# Shaping an antibody Fv against a putative pterin-4-alpha-carbinolamine dehydratase

The target, a putative bacterial pterin-4-alpha-carbinolamine dehydratase: MTSLSKQSCEPCRSDSTPLKEEEISTLLSQIPDWERVVTDGTPRLRRSFSFEGYPPCLDFANRVGAIAEEEDHHPQLIIEWGKVTVLWWTHTINGLHRNDFILAARCDEIYQQNR

The starting Fv, numbered sequentially along each chain: VH: QVQLQQSDAELVKPGASVKISCKASGYDFTFRSIHWVKQKPEQGLEWIGYIDPYNGETKYNEKFKGKATLTADKSSSTAYMQLNSLTSEDSAVYFCKMRGAGYWGQGTTLTVSS VL: DIVMTQSQKFMSTSLGNRVSVTCKASQNIYYYLAWFQQKPGQSPKTLIYSADFRASGVPDRFTGSGSGTDFTLTINNVQSEDLAEYFCQQLFSYPWTFGGGTKLEIK

A model of the two together, with the target as the first chain:
């Protein structure tokens, strides 16, 4: 089975709907450092990433931004000294799409490369 | 399966106009902008602009303002590029491309000849 | 506009060799860089996005590296099907701009 980070993001189909709870649980098991949070009734994937200082946070944010720009799907980024919090969800379906999990896994890959 | 199907090659005279189509299938046409790219033989690629089919917003490379007009028809899931006041410099292959995911149309060859 | 420069227009190599295609941006574009492959008579195909991420279905022998202004596409173990032209593109700011391309020939 191909890891999530290596899977292709697919454009939403006209009949796309938010993932069901069982599907979310299965996908979350593949990105164990991410948590599902609900804000204003909308589920989102969230993870905070730790760094030594502020410049590495900006660099990480730009790497995530480049992934987002290529896929035309953008996260919320909260950049603080020593920490970047990333949130993924799909606005057009007010919930989670498989692409959100793929992009979350790519953030994990970016973080693992920042030694 | 996502596909972008472009209209057939065109042979036109200088001063004329042409409208190249790009029909999308396999996804919700309004979810991604359509970008247009020009390629002259043995040369690189030039970005022309995009149209967002959801709201009709466009953005143009300044070099192509007045030359190209981008439109989209939601009901037929088709994007269009009209090129005006054609000269031999407009002879090229034109591609449409969906933003992200790497889907390109097959290209439309435009030949402007007297 | 951001100028993308591919200084080598042609490269020639043998099967199994390693080649590197370079691309230089006229200003810092961070990681907002894609690489495309275009075989004769075909549409471009995305190889690398975000400077170093391989697109789906792209063989492991293609790798991207670099950030800021200097970027490299490396092709290990060159195969006959790698005969193509290779372009970089910046996605940092509009207008999006492409490098002039590098044609890879196989002896």
């Amino acid at each position: 089975m191909t890891s999530l980070s290596k899977q292709s993001c697919e454009p939403c189909r006209s009949d796309s709907t938010p993932l069901k709870e069982e599907e979310i649980s299965t996908l979350l098991s593949q990105i164990p450092d991410w948590e599902r949070v609900v804000t204003d009734g909308t589920p989102r994937l969230r993870r905070s990433f730790s760094f030594e200082g502020y410049p590495p946070c900006l660099d990480f944010a730009n790497r995530v931004g480049a992934i987002a720009e290529e896929e035309d799907h953008h996260p919320q980024l909260i950049i603080e000294w020593g920490k970047v919090t990333v949130l993924w969800w799909t606005h057009t379906i007010n919930g989670l799409h498989r692409n959100d999990f793929i992009l979350a896994a790519r953030c994990d890959e970016i973080y693992q490369q920042n030694r | 399966q996502v596909q972008l199907q472009q209209s057939d090659a065109e042979l036109v005279k200088p001063g004329a106009s042409v409208k190249i189509s790009c029909k999308a299938s396999g996804y919700d046409f309004t979810f991604r902008s359509i970008h247009w790219v020009k390629q002259k033989p043995e040369q690189g690629l030039e970005w022309i602009g995009y149209i967002d089919p959801y709201n009709g917003e466009t953005k143009y490379n300044e070099k192509f303002k007045g030359k190209a007009t981008l439109t989209a028809d939601k009901s037929s899931s088709t994007a269009y590029m009209q090129l005006n006041s054609l000269t031999s410099e407009d002879s090229a292959v034109y591609f449409c491309k969906m933003r992200g995911a790497g889907y390109w149309g097959q290209g439309t060859t435009l030949t402007v000849s007297s | 506009d951001i100028v993308m420069t591919q200084s080598q227009k042609f490269m020639s190599t043998s099967l199994g060799n390693r080649v590197s295609v370079t691309c230089k941006a006229s200003q810092n574009i961070y990681y907002y860089l894609a690489w495309f492959q275009q075989k004769p008579g075909q549409s471009p195909k995305t190889l690398i996005y975000s400077a170093d991420f391989r697109a789906s279905g792209v063989p492991d022998r293609f790798t991207g590296s670099g950030s800021g202004t200097d970027f490299t596409l490396t092709i290990n173990n060159v195969q006959s099907e790698d005969l193509a032209e290779y372009f970089c593109q910046q996605l940092f700011s509009y207008p999006w701009t492409f490098g002039g391309g590098t044609k890879l020939e196989i002896k």

Every structure and outcome here reflects how a prediction model saw the interface, and none was measured in a laboratory.

## Heavy CDR3 and the light-chain loops

The first mutant combined heavy G26->D and R99->K with light S50->Y and L91->F. Heavy R99 had formed salt bridges with target E69 and D72, and light S50 had hydrogen-bonded to the target backbone at A66 and I67. The other two had only grazed the target. The set was predicted to be severely damaging. No reliable pose emerged, and no single substitution could be blamed, so the starting design remained the incumbent.

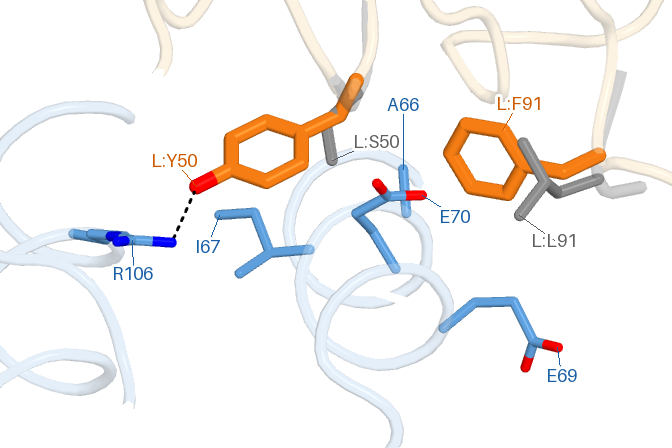
Light S50->Y and L91->F near target A66, I67, E69 and E70, with old side chains gray, new ones orange and target residues blue. These views use one predicted model apiece and draw its polar contacts as dashes; the description keeps to bonds found in a majority of the models.

Next came heavy A101->Y with light D52->N, F53->Y and S93->D. Light D52 had paired with target R63, and light F53 had rested on target I67, R106 and I110. Heavy A101 had made marginal contact, and light S93 nothing steady. The calculation strongly disfavored this mutant and could not place it with confidence, leaving the cause unresolved.

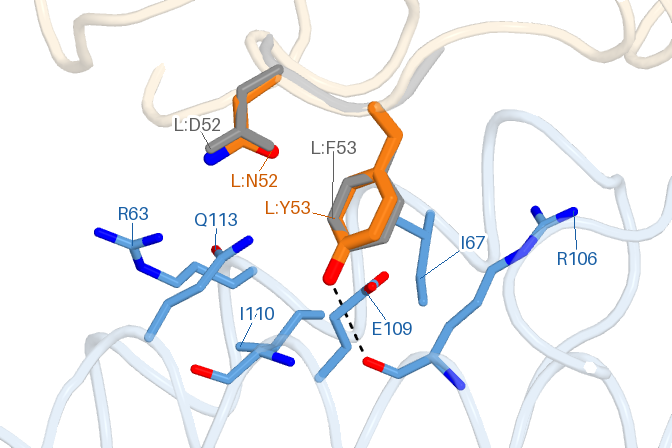
Light F53->Y and D52->N near target R63, I67, R106 and I110.

Heavy Y103->V replaced a ring that had brushed target E10. It was predicted to be tolerated, without displacing the incumbent. Valine found no steady partner, while heavy R32 gained contact with target P11. The ring had probably contributed little in this design.

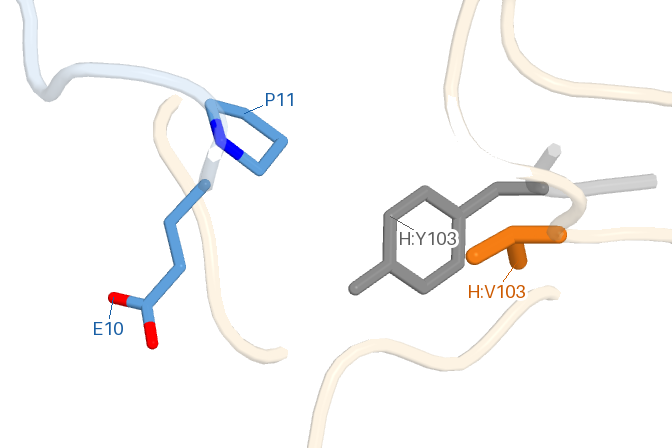
Heavy Y103->V beside target E10 and P11.

Light Y32->W enlarged a residue lying against a target helix at G65, A66 and E69. By the score, the mutant was far inferior. It had no dependable pose, perhaps because the shallow surface over glycine and alanine accommodated tyrosine but not a broader indole.

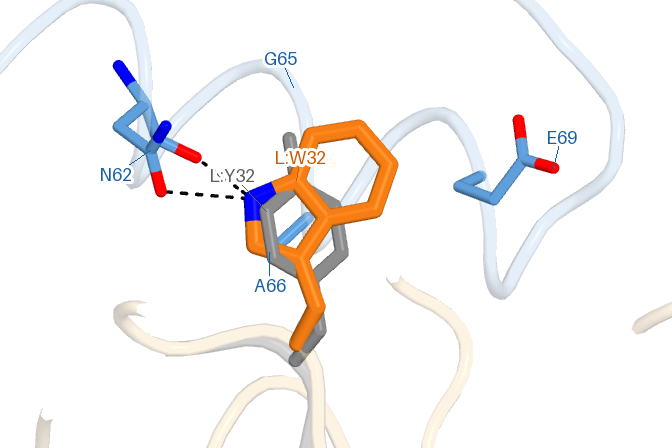
Light Y32->W with target N62, G65, A66 and E69.

Heavy M98->W and G100->D were then joined with light Y30->N and Y31->Q. Heavy M98 had contacted target P11, and heavy G100 had skimmed target E70. The light tyrosines had together covered target D59, N62 and R63. The combination was predicted to be very harmful, and its placement was uncertain. Either added bulk in the heavy loop or lost aromatic surface in the light loop could have been responsible.

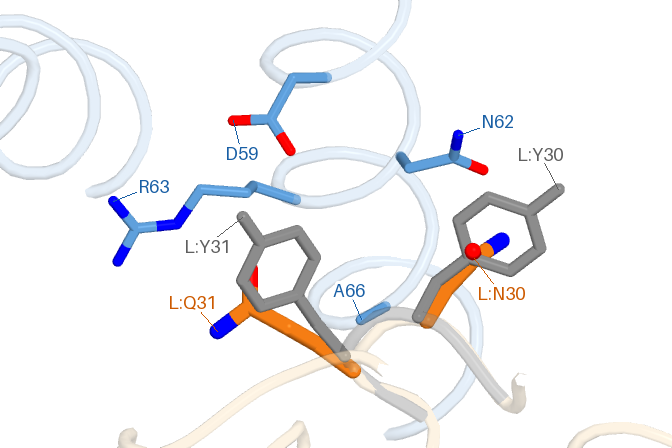
Light Y31->Q and Y30->N, laid onto the incumbent's pose, near target D59, N62 and R63.

Heavy R99->Q removed the charge that had paired with target E69 and D72. The calculation favored it, and this mutant became the incumbent. Glutamine gave up the salt bridges but kept the hydrogen bond to the target E69 backbone and the packing against target D72. Heavy D28, F31 and R32 gained contacts with target C12, P11 and C9, respectively. Exposed salt bridges often yield little once the cost of shedding water is paid, and the shorter side chain may have let heavy CDR1 settle closer.

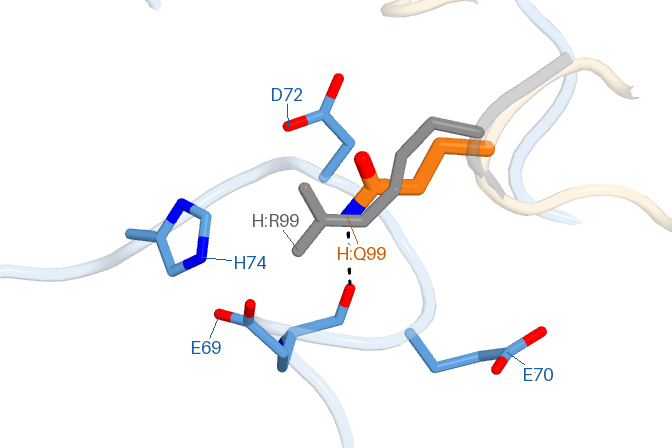
Heavy R99->Q among target E69, E70, D72 and H74.

## Around the target's P11 loop and helical face

The following mutant carried heavy F31->V and A101->D with light Y32->V and Y94->I. Heavy F31 had nestled against target P11, C12, T90 and H97, while light Y32 had covered target N62, G65, A66 and E69. The other two had been peripheral. This set was markedly inferior by the score. No convincing complex formed, plausibly because two well-seated rings were lost, although their effects were not isolated.

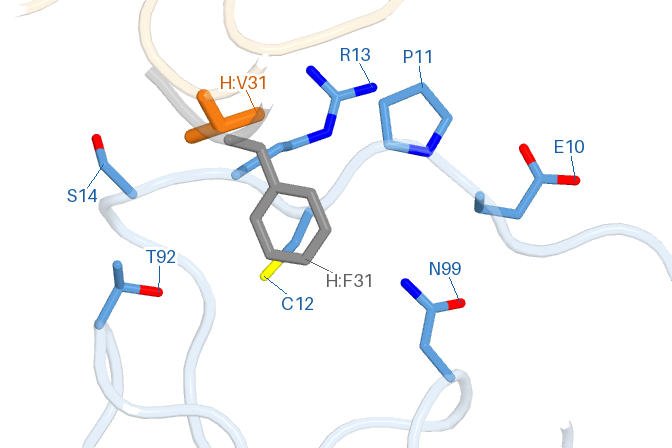
Heavy F31->V near target P11, C12, R13 and T92.

Light F53->W extended a ring that had touched target I67 and I110. The substitution was predicted to be harmless but no improvement, and the incumbent stood. Tryptophan kept target I67 and traded target I110 for S5, R106 and E109, while light Y31 and Y49 gained hydrogen bonds to target R63 and E71. The site apparently had room for a larger ring, but extra contacts did not guarantee a better result.

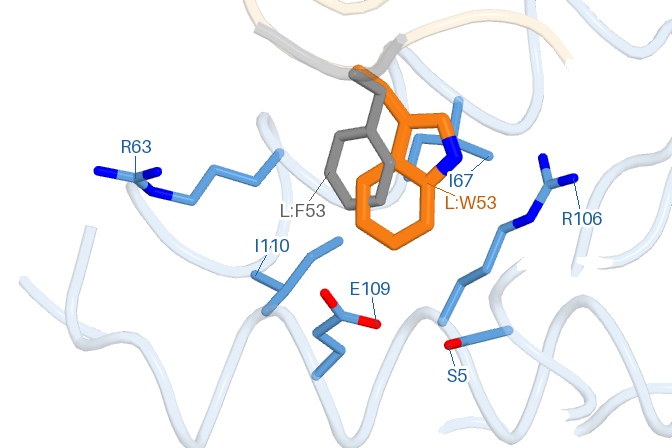
Light F53->W with target S5, I67, R106, E109 and I110.

Heavy R32->E reversed the charge of a residue hydrogen-bonded to the target backbone at C9 and E71. It was predicted to be highly damaging, and no trustworthy pose remained. Glutamate cannot donate hydrogen bonds to backbone carbonyls, and it was probably also repelled by target E71 and D72.

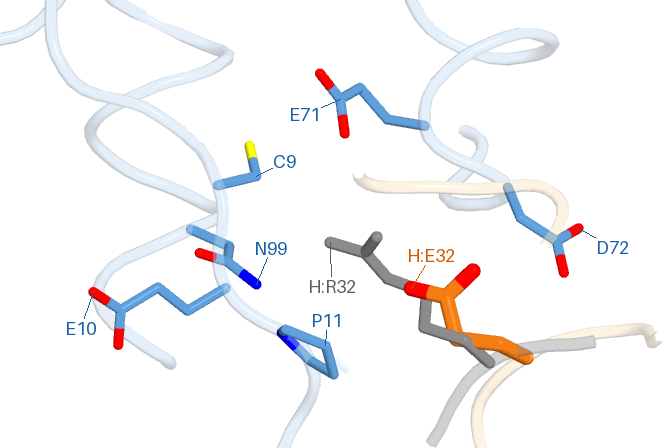
Heavy R32->E near target C9, P11, E71 and D72.

Heavy G100->D added a side chain where the binder's backbone had hydrogen-bonded directly to that of target E70. The calculation disfavored it sharply and gave no secure pose. Such a close approach probably left little space, especially for a carboxylate beside target E70 and E71.

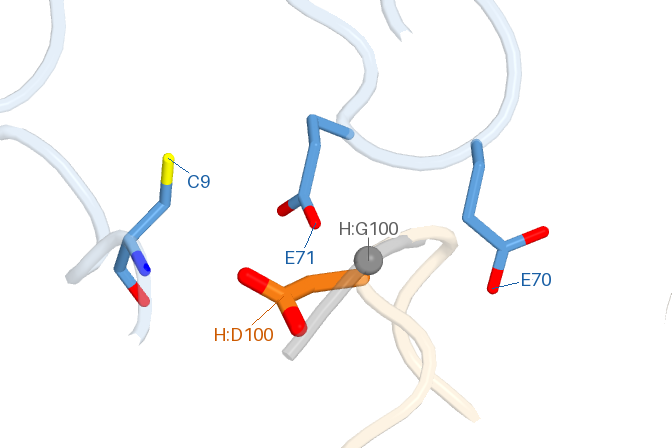
Heavy G100->D beside target C9, E70 and E71.

## The light chain along the target helices

Light Y30->H changed the ring resting on target N62. Predicted to be tolerated, it came out about level with the incumbent and was not adopted. Histidine preserved that packing, though heavy D28 lost its packing on target C12 and heavy S33 a hydrogen bond to target D72. A smaller ring seemed sufficient here.

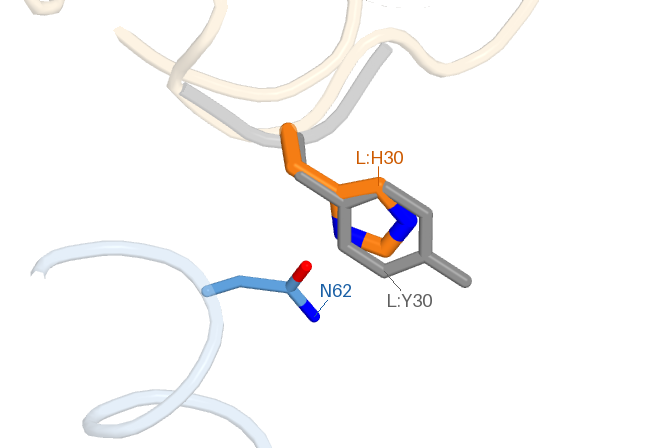
Light Y30->H next to target N62.

Light Y49->W altered a framework residue that had leaned on target I67 and E70 and hydrogen-bonded to target R106. The mutant was predicted to be very harmful. Tryptophan retained only target E70, and heavy R32 and Y103 lost their links to target C9 and E10. Tyrosine's hydroxyl can accept a hydrogen bond from arginine, which indole cannot match, and the bulkier ring may also have shifted the Fv.

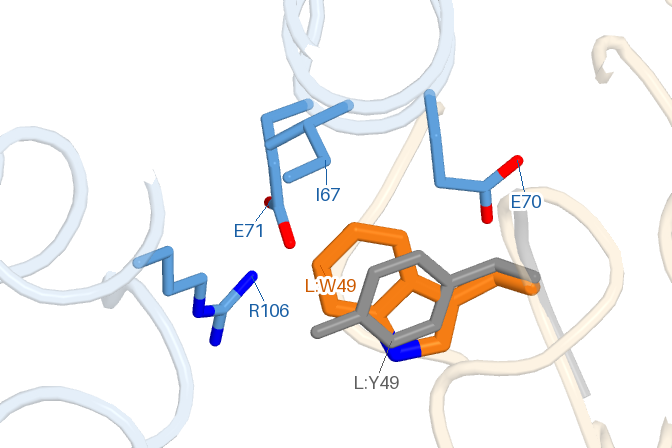
Light Y49->W among target I67, E70, E71 and R106.

Light Y49->D was tried alongside heavy G26->H, M98->Y and Q99->R. Besides the light Y49 contacts just described, heavy G26 had grazed target R13, heavy M98 had met target P11, and heavy Q99 had engaged target E69 and D72. The score rated this mutant inferior. Heavy H26 and Y98 kept their predecessors' contacts, but the restored arginine did not recover its salt bridges. Light D49 lost target I67 and R106 and sat close to target E70 and E71. Charge repulsion was a likely contributor, though it could not be separated from the other changes.

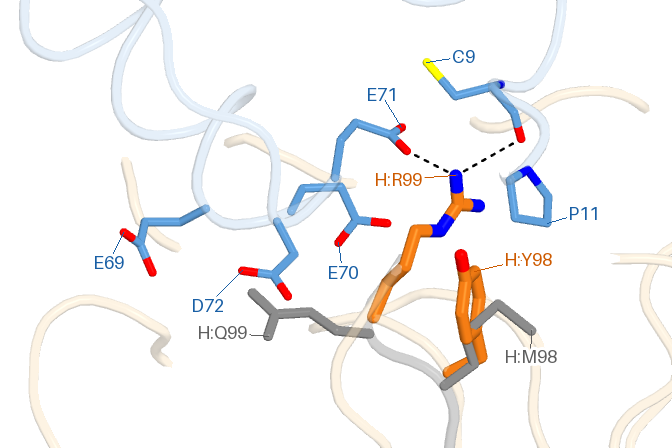
Heavy Q99->R and M98->Y near target P11, E69, E70, E71 and D72.

Light S50->V removed a hydroxyl that had bonded to the target backbone at A66 and I67. It was strongly disfavored by the calculation. Valine touched both residues without hydrogen-bonding, and contacts with target C9, E10 and N62 were lost elsewhere. This spot seemed to need a small polar group able to approach the helix backbone.

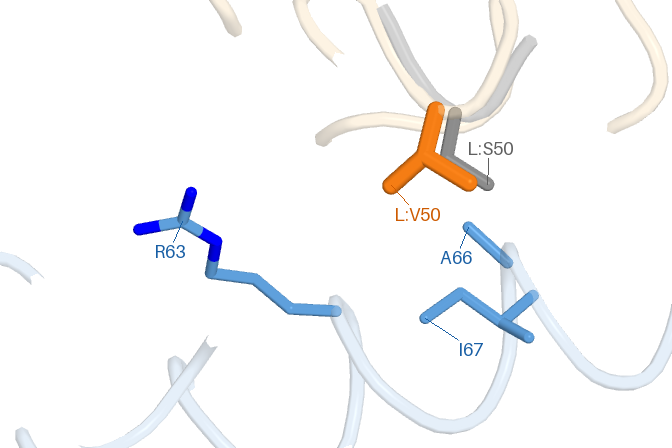
Light S50->V with target R63, A66 and I67.

Light Y32->N shortened the residue that had hydrogen-bonded to target N62 and spread over target G65, A66 and E69. This substitution was predicted to be damaging. Asparagine reached only target A66, and heavy R32 and S33 lost hydrogen bonds to target C9 and D72. Taken with the earlier tryptophan, this suggested that tyrosine's particular size and reach suited the helix.

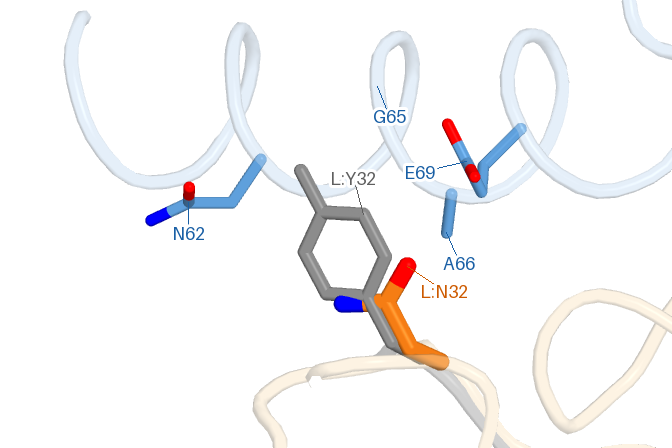
Light Y32->N against target N62, G65, A66 and E69.

## Heavy CDR1 and light CDR2

The incumbent, still carrying only heavy R99->Q, then received heavy G26->K, R32->Y and S33->T with light F53->W. Heavy G26 had skimmed target R13, heavy R32 had bonded to the target backbone at C9 and E71, and heavy S33 had bonded to target D72. Light F53 had lain on target I67 and I110. The combination was predicted to be advantageous, and all four substitutions were carried forward.

Heavy Y32 packed against target P11 and D72 and hydrogen-bonded to target N99. Heavy T33 kept serine's bonds to target D72 and added packing, while heavy K26 stayed peripheral. Light W53 again reached target S5, I67, R106 and E109. Elsewhere, heavy Q99 gained a bond to the target E70 backbone, and light S50 switched its backbone bonding to target R63. Since light F53->W alone had been neutral, a closer fit around target P11 and D72 was a plausible explanation, but no single substitution could be credited.

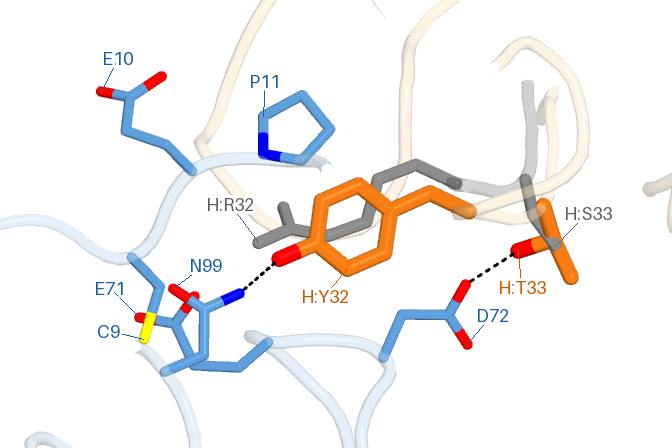
Heavy R32->Y and S33->T near target P11, E71, D72 and N99.

## The interface as a whole

The best design combined heavy G26->K, R32->Y, S33->T and R99->Q with light F53->W. It was far superior to the start by the score, and its interface was predicted with confidence.

Its sequences were: VH: QVQLQQSDAELVKPGASVKISCKASKYDFTFYTIHWVKQKPEQGLEWIGYIDPYNGETKYNEKFKGKATLTADKSSSTAYMQLNSLTSEDSAVYFCKMQGAGYWGQGTTLTVSS VL: DIVMTQSQKFMSTSLGNRVSVTCKASQNIYYYLAWFQQKPGQSPKTLIYSADWRASGVPDRFTGSGSGTDFTLTINNVQSEDLAEYFCQQLFSYPWTFGGGTKLEIK

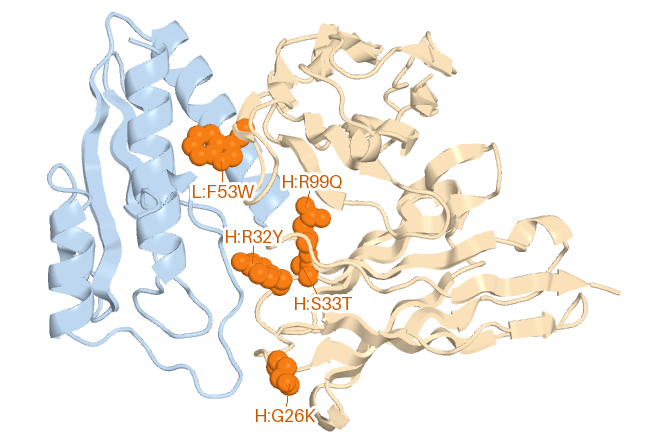
The whole final complex, with the target pale blue, the binder pale orange and side chains that differ from the start as orange spheres.

On the heavy chain, the predictions favored a design with aromatic rings at 31 and 32 around target P11, and a small hydroxyl-bearing residue at 33 for target D72. They preferred neutral glutamine to arginine at heavy 99, where backbone hydrogen bonding survived without salt bridges, and glycine to aspartate at heavy 100.

On the light chain, they favored tyrosine at 32 and 49 and serine at 50, each combining close packing with hydrogen bonds to the target helices. Light Y31 also made extensive contact but was never changed alone. Light 30 and 53 each accepted a different ring.

The predictions argued against enlarging or shrinking light Y32 and Y49, removing the light S50 hydroxyl, or placing acidic side chains near the target's E69 to D72 stretch. That acidic patch was best met, in these calculations, by uncharged hydrogen-bonding groups of suitable size.